# Editing a nanobody against a MecI family regulator

The target is a MecI family transcriptional regulator from Actinomycetota: MAKRNKQLQGLLGPLETDVMEMVWRLGDATVRDVHEELRNRRDLAYTTIMTTMARLASKGLLERDTSGLAHRYRPTVSREVYAKSTVTSVVDWLVQSFPEPAMSYFVEKIDDSGDPDVLSALRASIDAQRSDEDD

The starting nanobody, numbered sequentially along its chain: QVQLVETGGGLVQPGGSLKLSCAASGSIRSFLHVGWYRQAPGKQRELVATMFSAGGIVSEDSVKGRFTISRDNAKNTVYLQMNSLKPEDTAVYYCNALRLVGSEREYWGQGTQVTVSS

Computed backbone of the complex, before any changes:
């Protein structure tokens, strides 16, 4: 039957997100550490956590250290850097993929603030960027 | 569909330098990170260095101090400056980019060979 497409969930999937949050909190974690932390909220097999952590490492979000008896994982970047990178990369994608709707939405949100100086500054910045892209 | 094209590989003596380039056909700012992996014969592909869109840089311990990742957003290009090359650095180097949205999320270049030998 039809395969499910994980792309419909957007950023990270719910389990990947939970695992990343746990490893950021712990700083350095084994599969067992993460499995124990998630057991109260999710009834997941150890192998499911292991596979998820290995996949996050292949995506460049975790580093795996195999020097000890158990593989240890740590985040490649801080949660703050990841969050900022998520926002900047997603916004850049929206502006590139849907420039007019994205710009209209941003102008509308700034207009809702009611500050005409902010609106003027934003419009000037947008107009300068659009002129560069039209080249 | 974004494409990644690597250039700059080649043969070099130990202690030498090379600079790899990864040119993207679209904006690199739309990726969570863009960077470099390598695969030596008989080994698994491993991360070398990657740069997150907000500026975080990640490098494998064995290349820290020798390899420097950088980018030029206007040219949609990511670079890997490789100094003090060792025979152990011999591998196919792949450009890789991860995007969190869109229908296609993981992109790989075709790879470029780096060979370090006497």
């Amino acid at each position: 039957m039809a395969k499910r497409n994980k792309q419909l969930q957007g950023l990270l999937g719910p389990l990947e997100t939970d695992v990343m949050e746990m490893v950021w909190r712990l700083g350095d974690a084994t599969v067992r550490d993460v499995h124990e932390e998630l057991r109260n909220r999710r009834d997941l097999a150890y192998t499911t956590i292991m596979t998820t952590m290995a996949r996050l490492a292949s995506k460049g979000l975790l580093e795996r250290d195999t020097s000890g008896l158990a593989h240890r994982y740590r985040p490649t970047v801080s949660r703050e850097v990841y969050a900022k990178s998520t926002v900047t990369s997603v916004v850049d994608w929206l502006v590139q993929s849907f420039p007019e709707p994205a710009m209209s939405y941003f102008v509308e949100k700034i207009d809702d603030s009611g500050d005409p100086d902010v609106l003027s500054a934003l419009r000037a910045s947008i107009d300068a960027q659009r002129s560069d892209e039209d080249d | 569909q974004v494409q990644l094209v690597e250039t700059g590989g080649g043969l070099v003596q130990p202690g030498g330098s090379l600079k790899l380039s990864c040119a993207a056909s679209g904006s690199i700012r739309s990726f969570l990170h863009v960077g470099w992996y390598r695969q030596a014969p008989g080994k698994q592909r491993e991360l070398v260095a990657t740069m997150f869109s907000a500026g975080g840089i990640v490098s494998e311990d064995s290349v820290k101090g020798r390899f420097t990742i950088s980018r030029d957003n206007a040219k949609n290009t990511v670079y890997l400056q490789m100094n003090s090359l060792k025979p152990e650095d011999t591998a196919v180097y792949y450009c890789n980019a991860l995007r969190l949205v869109g229908s296609e999320r993981e992109y790989w270049g075709q790879g470029t060979q780096v060979t370090v030998s006497s």

All structures and binding effects described here are computed, and only experiments could confirm them.

## CDR1, CDR2 and the target helix around Ser85

What happens when the binder's serine 53 is changed to histidine?

Prediction: The modelled interface deteriorates sharply. Ser53 hydrogen-bonds to the target's Thr88 and the backbone of Ser85, whereas the variant cannot be placed reliably on the target. The larger ring may be hard to accommodate in this sequence, but there are no dependable contacts to show why. The starting design stays.

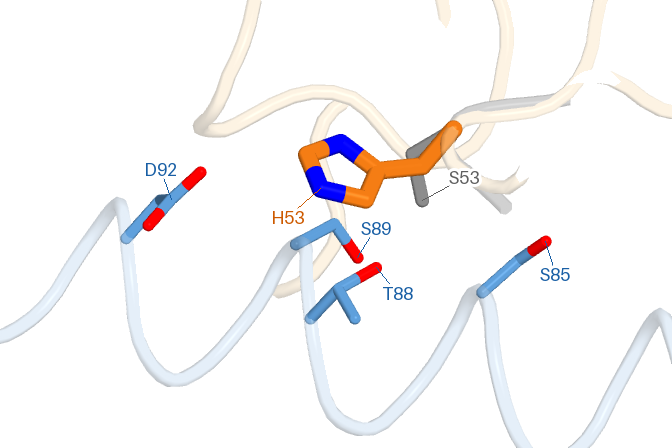
Serine 53 (gray) to histidine (orange), with the variant laid onto the earlier pose beside target Ser85, Thr88, Ser89 and Asp92 (blue). Dashes in these pictures mark polar contacts in a single prediction; the text goes by what most predictions agree on, which may be fewer bonds.

How does changing leucine 32 to phenylalanine affect binding?

Prediction: Predicted affinity is lower, so Leu32 stays. Leucine rests against the target's Tyr82 and Ser85, and phenylalanine also reaches Thr86. Elsewhere, however, binder His33, Tyr37 and Leu98 lose contacts with target Ser58 and Lys59. The bulkier ring may nudge the binder away from that patch.

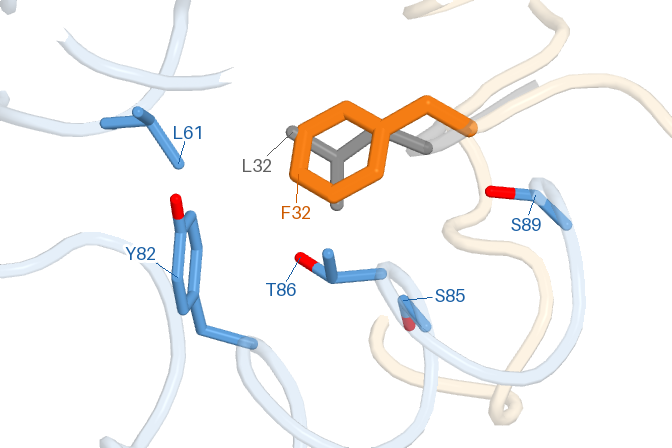
Leucine 32 to phenylalanine, near target Leu61, Tyr82, Ser85 and Thr86.

What does valine 58 to asparagine do in CDR2?

Prediction: This edit is predicted to strengthen binding and is carried forward. Asn58 keeps valine's contact with target Thr76 and adds a hydrogen bond to Glu63. An amide can donate to a carboxylate, which valine cannot do. That probably explains the gain, even though binder Ser53 now touches target Ser85 without bonding to its backbone.

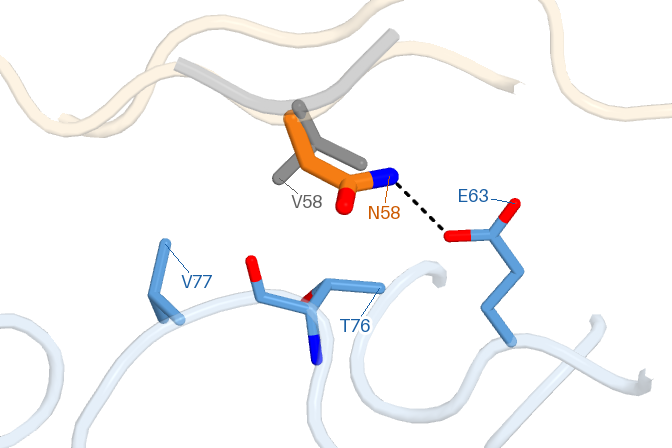
Valine 58 to asparagine, beside target Glu63, Thr76 and Val77.

What follows from combining serine 53 to histidine, glycine 56 to aspartate and glycine 102 to proline?

Prediction: The modelled interaction gets stronger, making this the best design so far. His53 lies along the target helix, hydrogen-bonding to Thr88, Asp92 and the backbone of Ser89. Where the glycines hardly reached the target, Asp56 now meets its Val81 and Pro102 its Trp93. Binder Ser30 also gains a backbone hydrogen bond to target Ser89.

Histidine 53 fared badly on its own in the starting design, so its effect seems to depend on the surrounding sequence. No single edit can take the credit here.

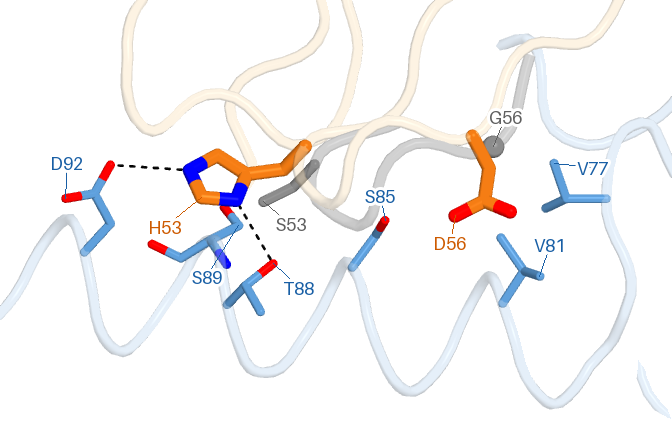
Serine 53 to histidine and glycine 56 to aspartate, with target Val81, Thr88, Ser89 and Asp92.

## Around the target's Lys59

Does it matter if the binder's histidine 33 changes to asparagine?

Prediction: Predicted binding is improved, and Asn33 joins the best design so far. Both side chains hydrogen-bond to the backbone of target Lys59, so the gains appear elsewhere. Binder Tyr37 settles against target Ser58, binder Leu98 meets Lys59, and binder Glu46 forms a salt bridge with target Arg64. The smaller amide may let these surfaces fit more closely.

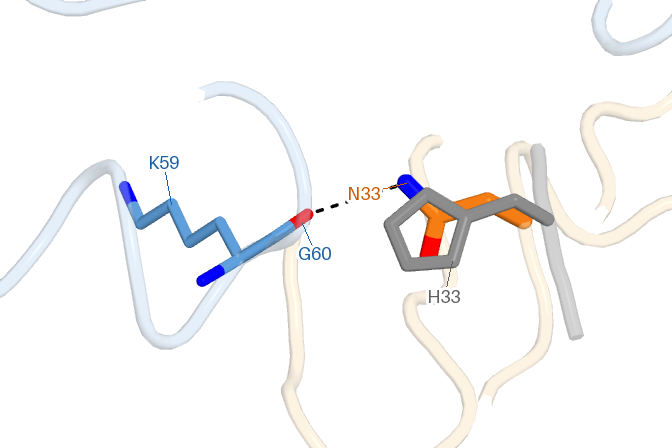
Histidine 33 to asparagine, next to target Lys59 and Gly60.

In CDR3, what is the effect of leucine 98 to tryptophan?

Prediction: The edit is predicted to weaken binding and is dropped. Tryptophan touches target Lys59, as leucine does, but binder Glu104 stops packing against that lysine, and hydrogen bonds along the Ser85 helix rearrange. The large indole finds no new partner and may crowd its neighbours.

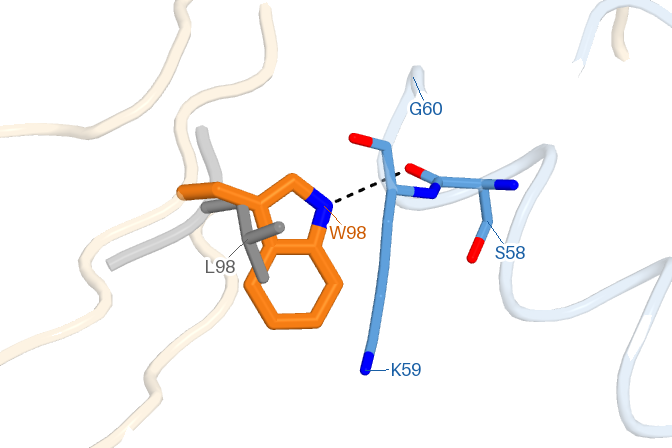
Leucine 98 to tryptophan, with target Ser58, Lys59 and Gly60.

## The CDR1 and CDR2 face and its margins

How does the binder respond to valine 34 to methionine?

Prediction: Predicted binding is essentially unchanged, and Val34 stays. Neither side chain makes lasting contact with the target, and nearby gains and losses appear to cancel out.

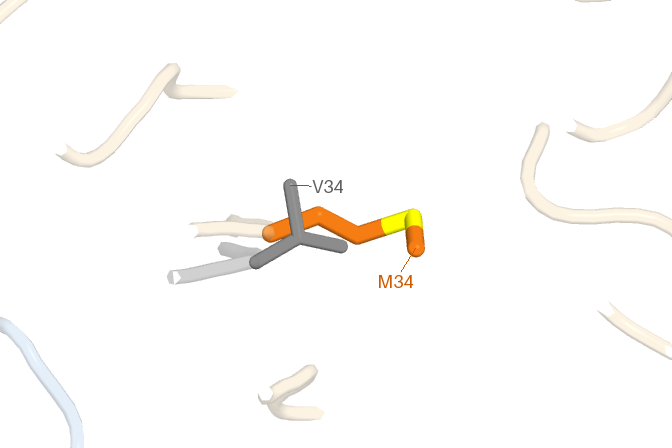
Valine 34 to methionine, with no target residue close enough to draw.

What if a variant joins leucine 32 to phenylalanine, asparagine 58 to methionine and glutamate 106 to aspartate?

Prediction: Predicted affinity is much lower, and none of the edits is kept. Phe32 again reaches target Thr86, but Met58 lacks the hydrogen bond to target Glu63 and only grazes Thr76. The shorter Asp106 gives up glutamate's hydrogen bond to target Ser58 and its contact with Lys59. The binder shifts, and its Asn33 loses the bond to the Lys59 backbone. Any of the edits could contribute.

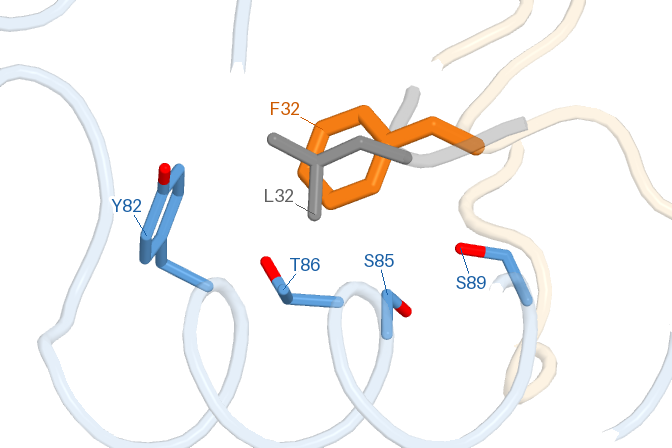
Leucine 32 to phenylalanine, beside target Tyr82, Ser85, Thr86 and Ser89.

How do leucine 32 to proline, threonine 50 to arginine and asparagine 58 to aspartate fare together?

Prediction: The modelled interaction gets far weaker, and the variant is set aside. No reliable binding arrangement emerges, so contacts cannot explain the result. Proline might distort CDR1, arginine adds bulk and charge where threonine only brushes target Gly60 and Thr76, and aspartate could repel target Glu63.

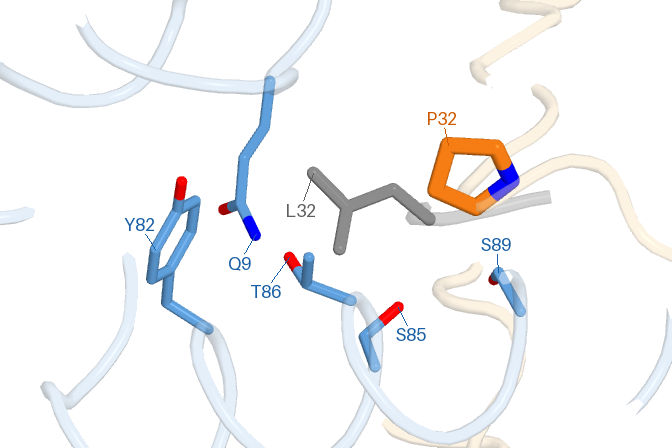
Leucine 32 to proline, with target Gln9, Tyr82, Ser85 and Thr86.

What comes of leucine 32 to isoleucine, histidine 53 to tyrosine and serine 59 to arginine?

Prediction: Predicted binding is greatly reduced, so the best design so far stands. Ile32 adds contact with target Thr86, while Arg59 finds no steady partner. Tyr53 still hydrogen-bonds to target Asp92 but no longer to Thr88. Binder Ser30 also loses its hold on target Ser89, Asp92 and Trp93. This suggests a poorer fit along the helix, though the edits' effects cannot be separated.

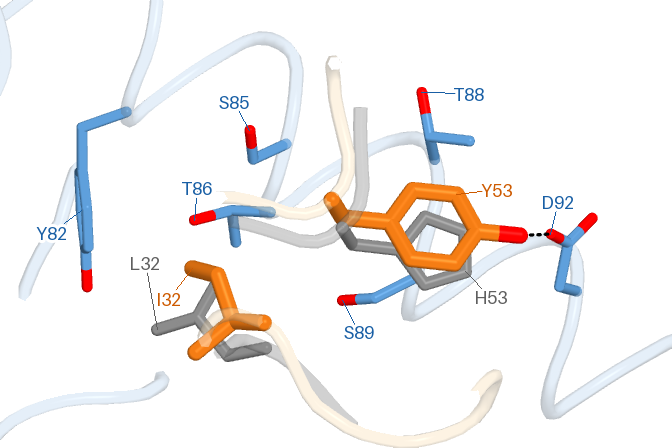
Histidine 53 to tyrosine and leucine 32 to isoleucine, with target Tyr82, Ser85, Thr86, Thr88 and Asp92.

What happens with isoleucine 57 to threonine?

Prediction: The modelled interface is about as good as before, and Ile57 stays. Neither residue engages the target steadily, which probably explains why a more polar side chain matters so little.

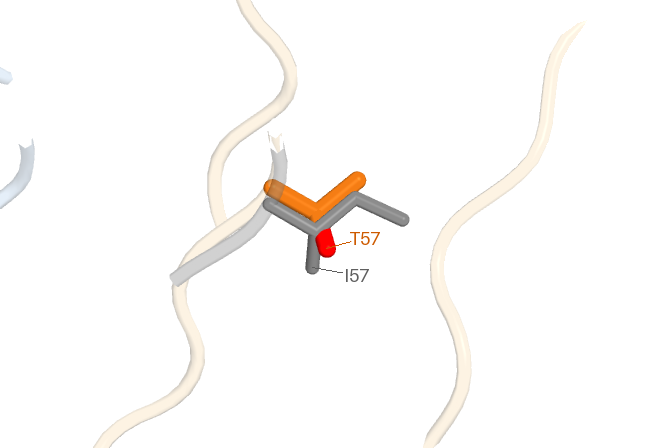
Isoleucine 57 to threonine, with no target residue near enough to show.

Taken together, what do serine 30 to alanine, asparagine 58 to histidine and serine 59 to isoleucine do?

Prediction: Predicted affinity stays about level, and the edits are not adopted. Ala30 preserves the contacts with target Asp92 and Trp93, and its bond to Ser89 uses the binder's backbone, so it needs no hydroxyl. His58 keeps the hydrogen bond to target Glu63 and adds another to the Thr76 backbone, with no evident net benefit. Ile59 has no lasting target contact.

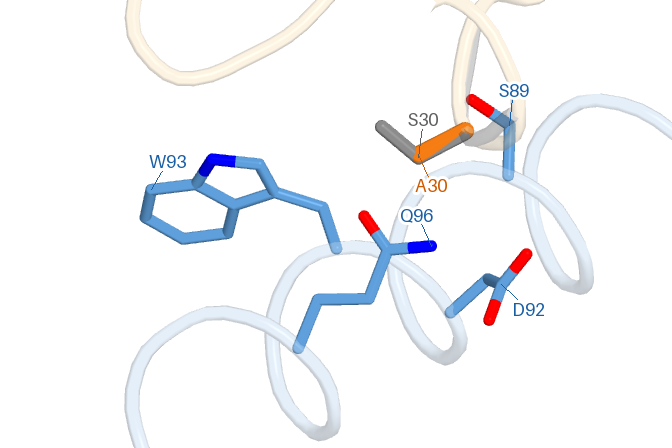
Serine 30 to alanine, near target Ser89, Asp92, Trp93 and Gln96.

What is the result of changing phenylalanine 31 to alanine?

Prediction: There is little change in predicted binding, and Phe31 is retained. Both residues only skim target Ser89. Some contacts rearrange elsewhere, but the aromatic ring seems to contribute little to the interface.

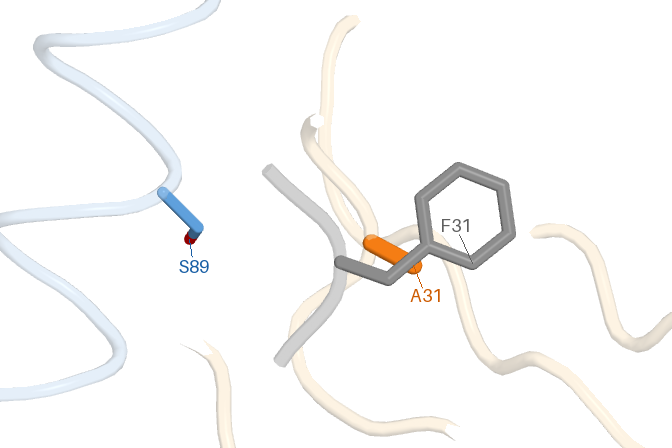
Phenylalanine 31 to alanine, beside target Ser89.

How does alanine 54 to tyrosine affect the interface?

Prediction: The modelled interface deteriorates, so Ala54 stays. Tyrosine keeps alanine's contacts with target Lys84 and Ser85, including the backbone hydrogen bond, and also reaches Thr88. These contacts do not explain the decline, although a large ring may be awkward so close to the helix.

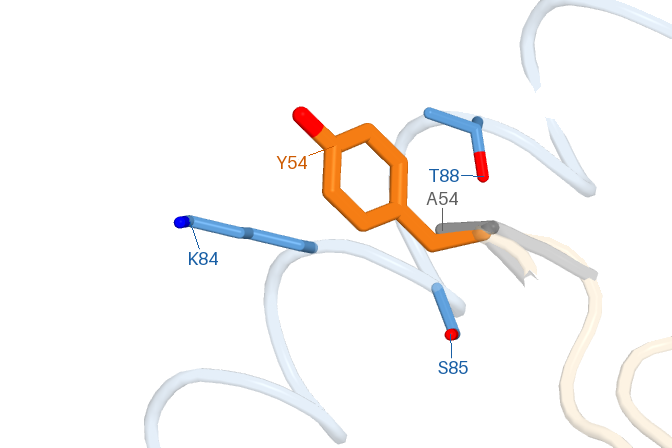
Alanine 54 to tyrosine, with target Lys84, Ser85 and Thr88.

What about phenylalanine 31 to tyrosine, phenylalanine 52 to tyrosine and asparagine 58 to valine?

Prediction: This combination is predicted to weaken binding substantially and is discarded. Tyr31 remains peripheral, while Tyr52 loses contact with target Leu61, perhaps because a hydroxyl suits that nonpolar spot poorly. Val58 touches target Thr76 and Val77 but cannot hydrogen-bond to Glu63. Binder Asn33 and Tyr37 also lose bonds to the target backbone from Ala57 to Lys59. Only valine 58 has been compared on its own, and it trailed asparagine.

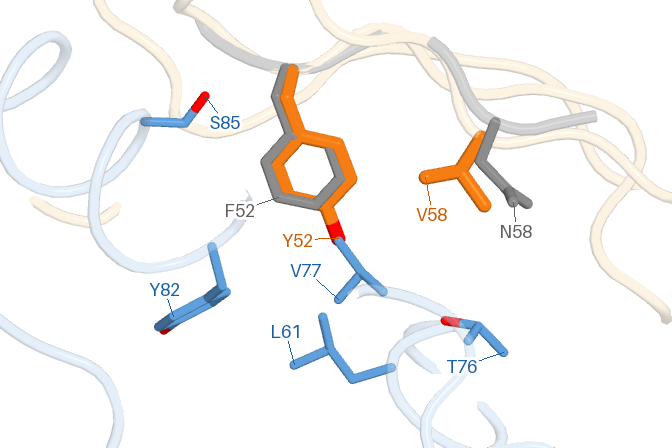
Phenylalanine 52 to tyrosine and asparagine 58 to valine, with the old binder laid onto the new pose near target Leu61, Thr76, Val77 and Ser85.

## The whole interface

The best design overall carries histidine 33 to asparagine, serine 53 to histidine, glycine 56 to aspartate, valine 58 to asparagine and glycine 102 to proline. Its interface is modelled with confidence, and its predicted binding is far stronger than at the start.

Its sequence: QVQLVETGGGLVQPGGSLKLSCAASGSIRSFLNVGWYRQAPGKQRELVATMFHAGDINSEDSVKGRFTISRDNAKNTVYLQMNSLKPEDTAVYYCNALRLVPSEREYWGQGTQVTVSS

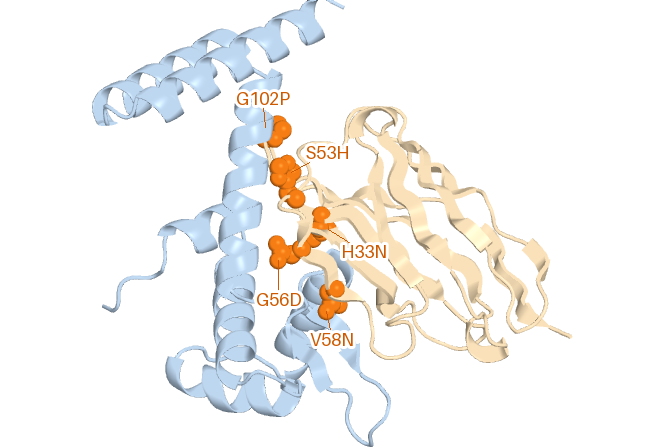
The final complex, with the target pale blue, the binder pale orange and side chains that differ from the start as orange spheres.

Along the target helix from Val81 to Gln96, the predictions favor snug packing by binder Leu32, Phe52 and a small Ala54, supported by nonpolar Leu100 and Val101. Binder Ser30 supplies a backbone hydrogen bond, and Arg29 pairs with target Asp92. His53, bonded to target Thr88 and Asp92, is favored in the company of binder Asp56, Asn58 and Pro102.

Elsewhere, the predictions favor well-placed polar groups. Binder position 58 suits a hydrogen-bond donor for target Glu63, such as asparagine or possibly histidine. A compact Asn33, together with Tyr37 and Glu106, holds the target stretch from Ala57 to Gly60.

The predictions argue against large aromatic replacements at binder positions 32, 54 and 98, and against combinations that break these hydrogen bonds. Single edits at the peripheral positions 31, 34 and 57 make little difference. Reaching an extra target residue is not enough in these models, which favor side chains that let the binder hold both the helix and the Lys59 patch at once.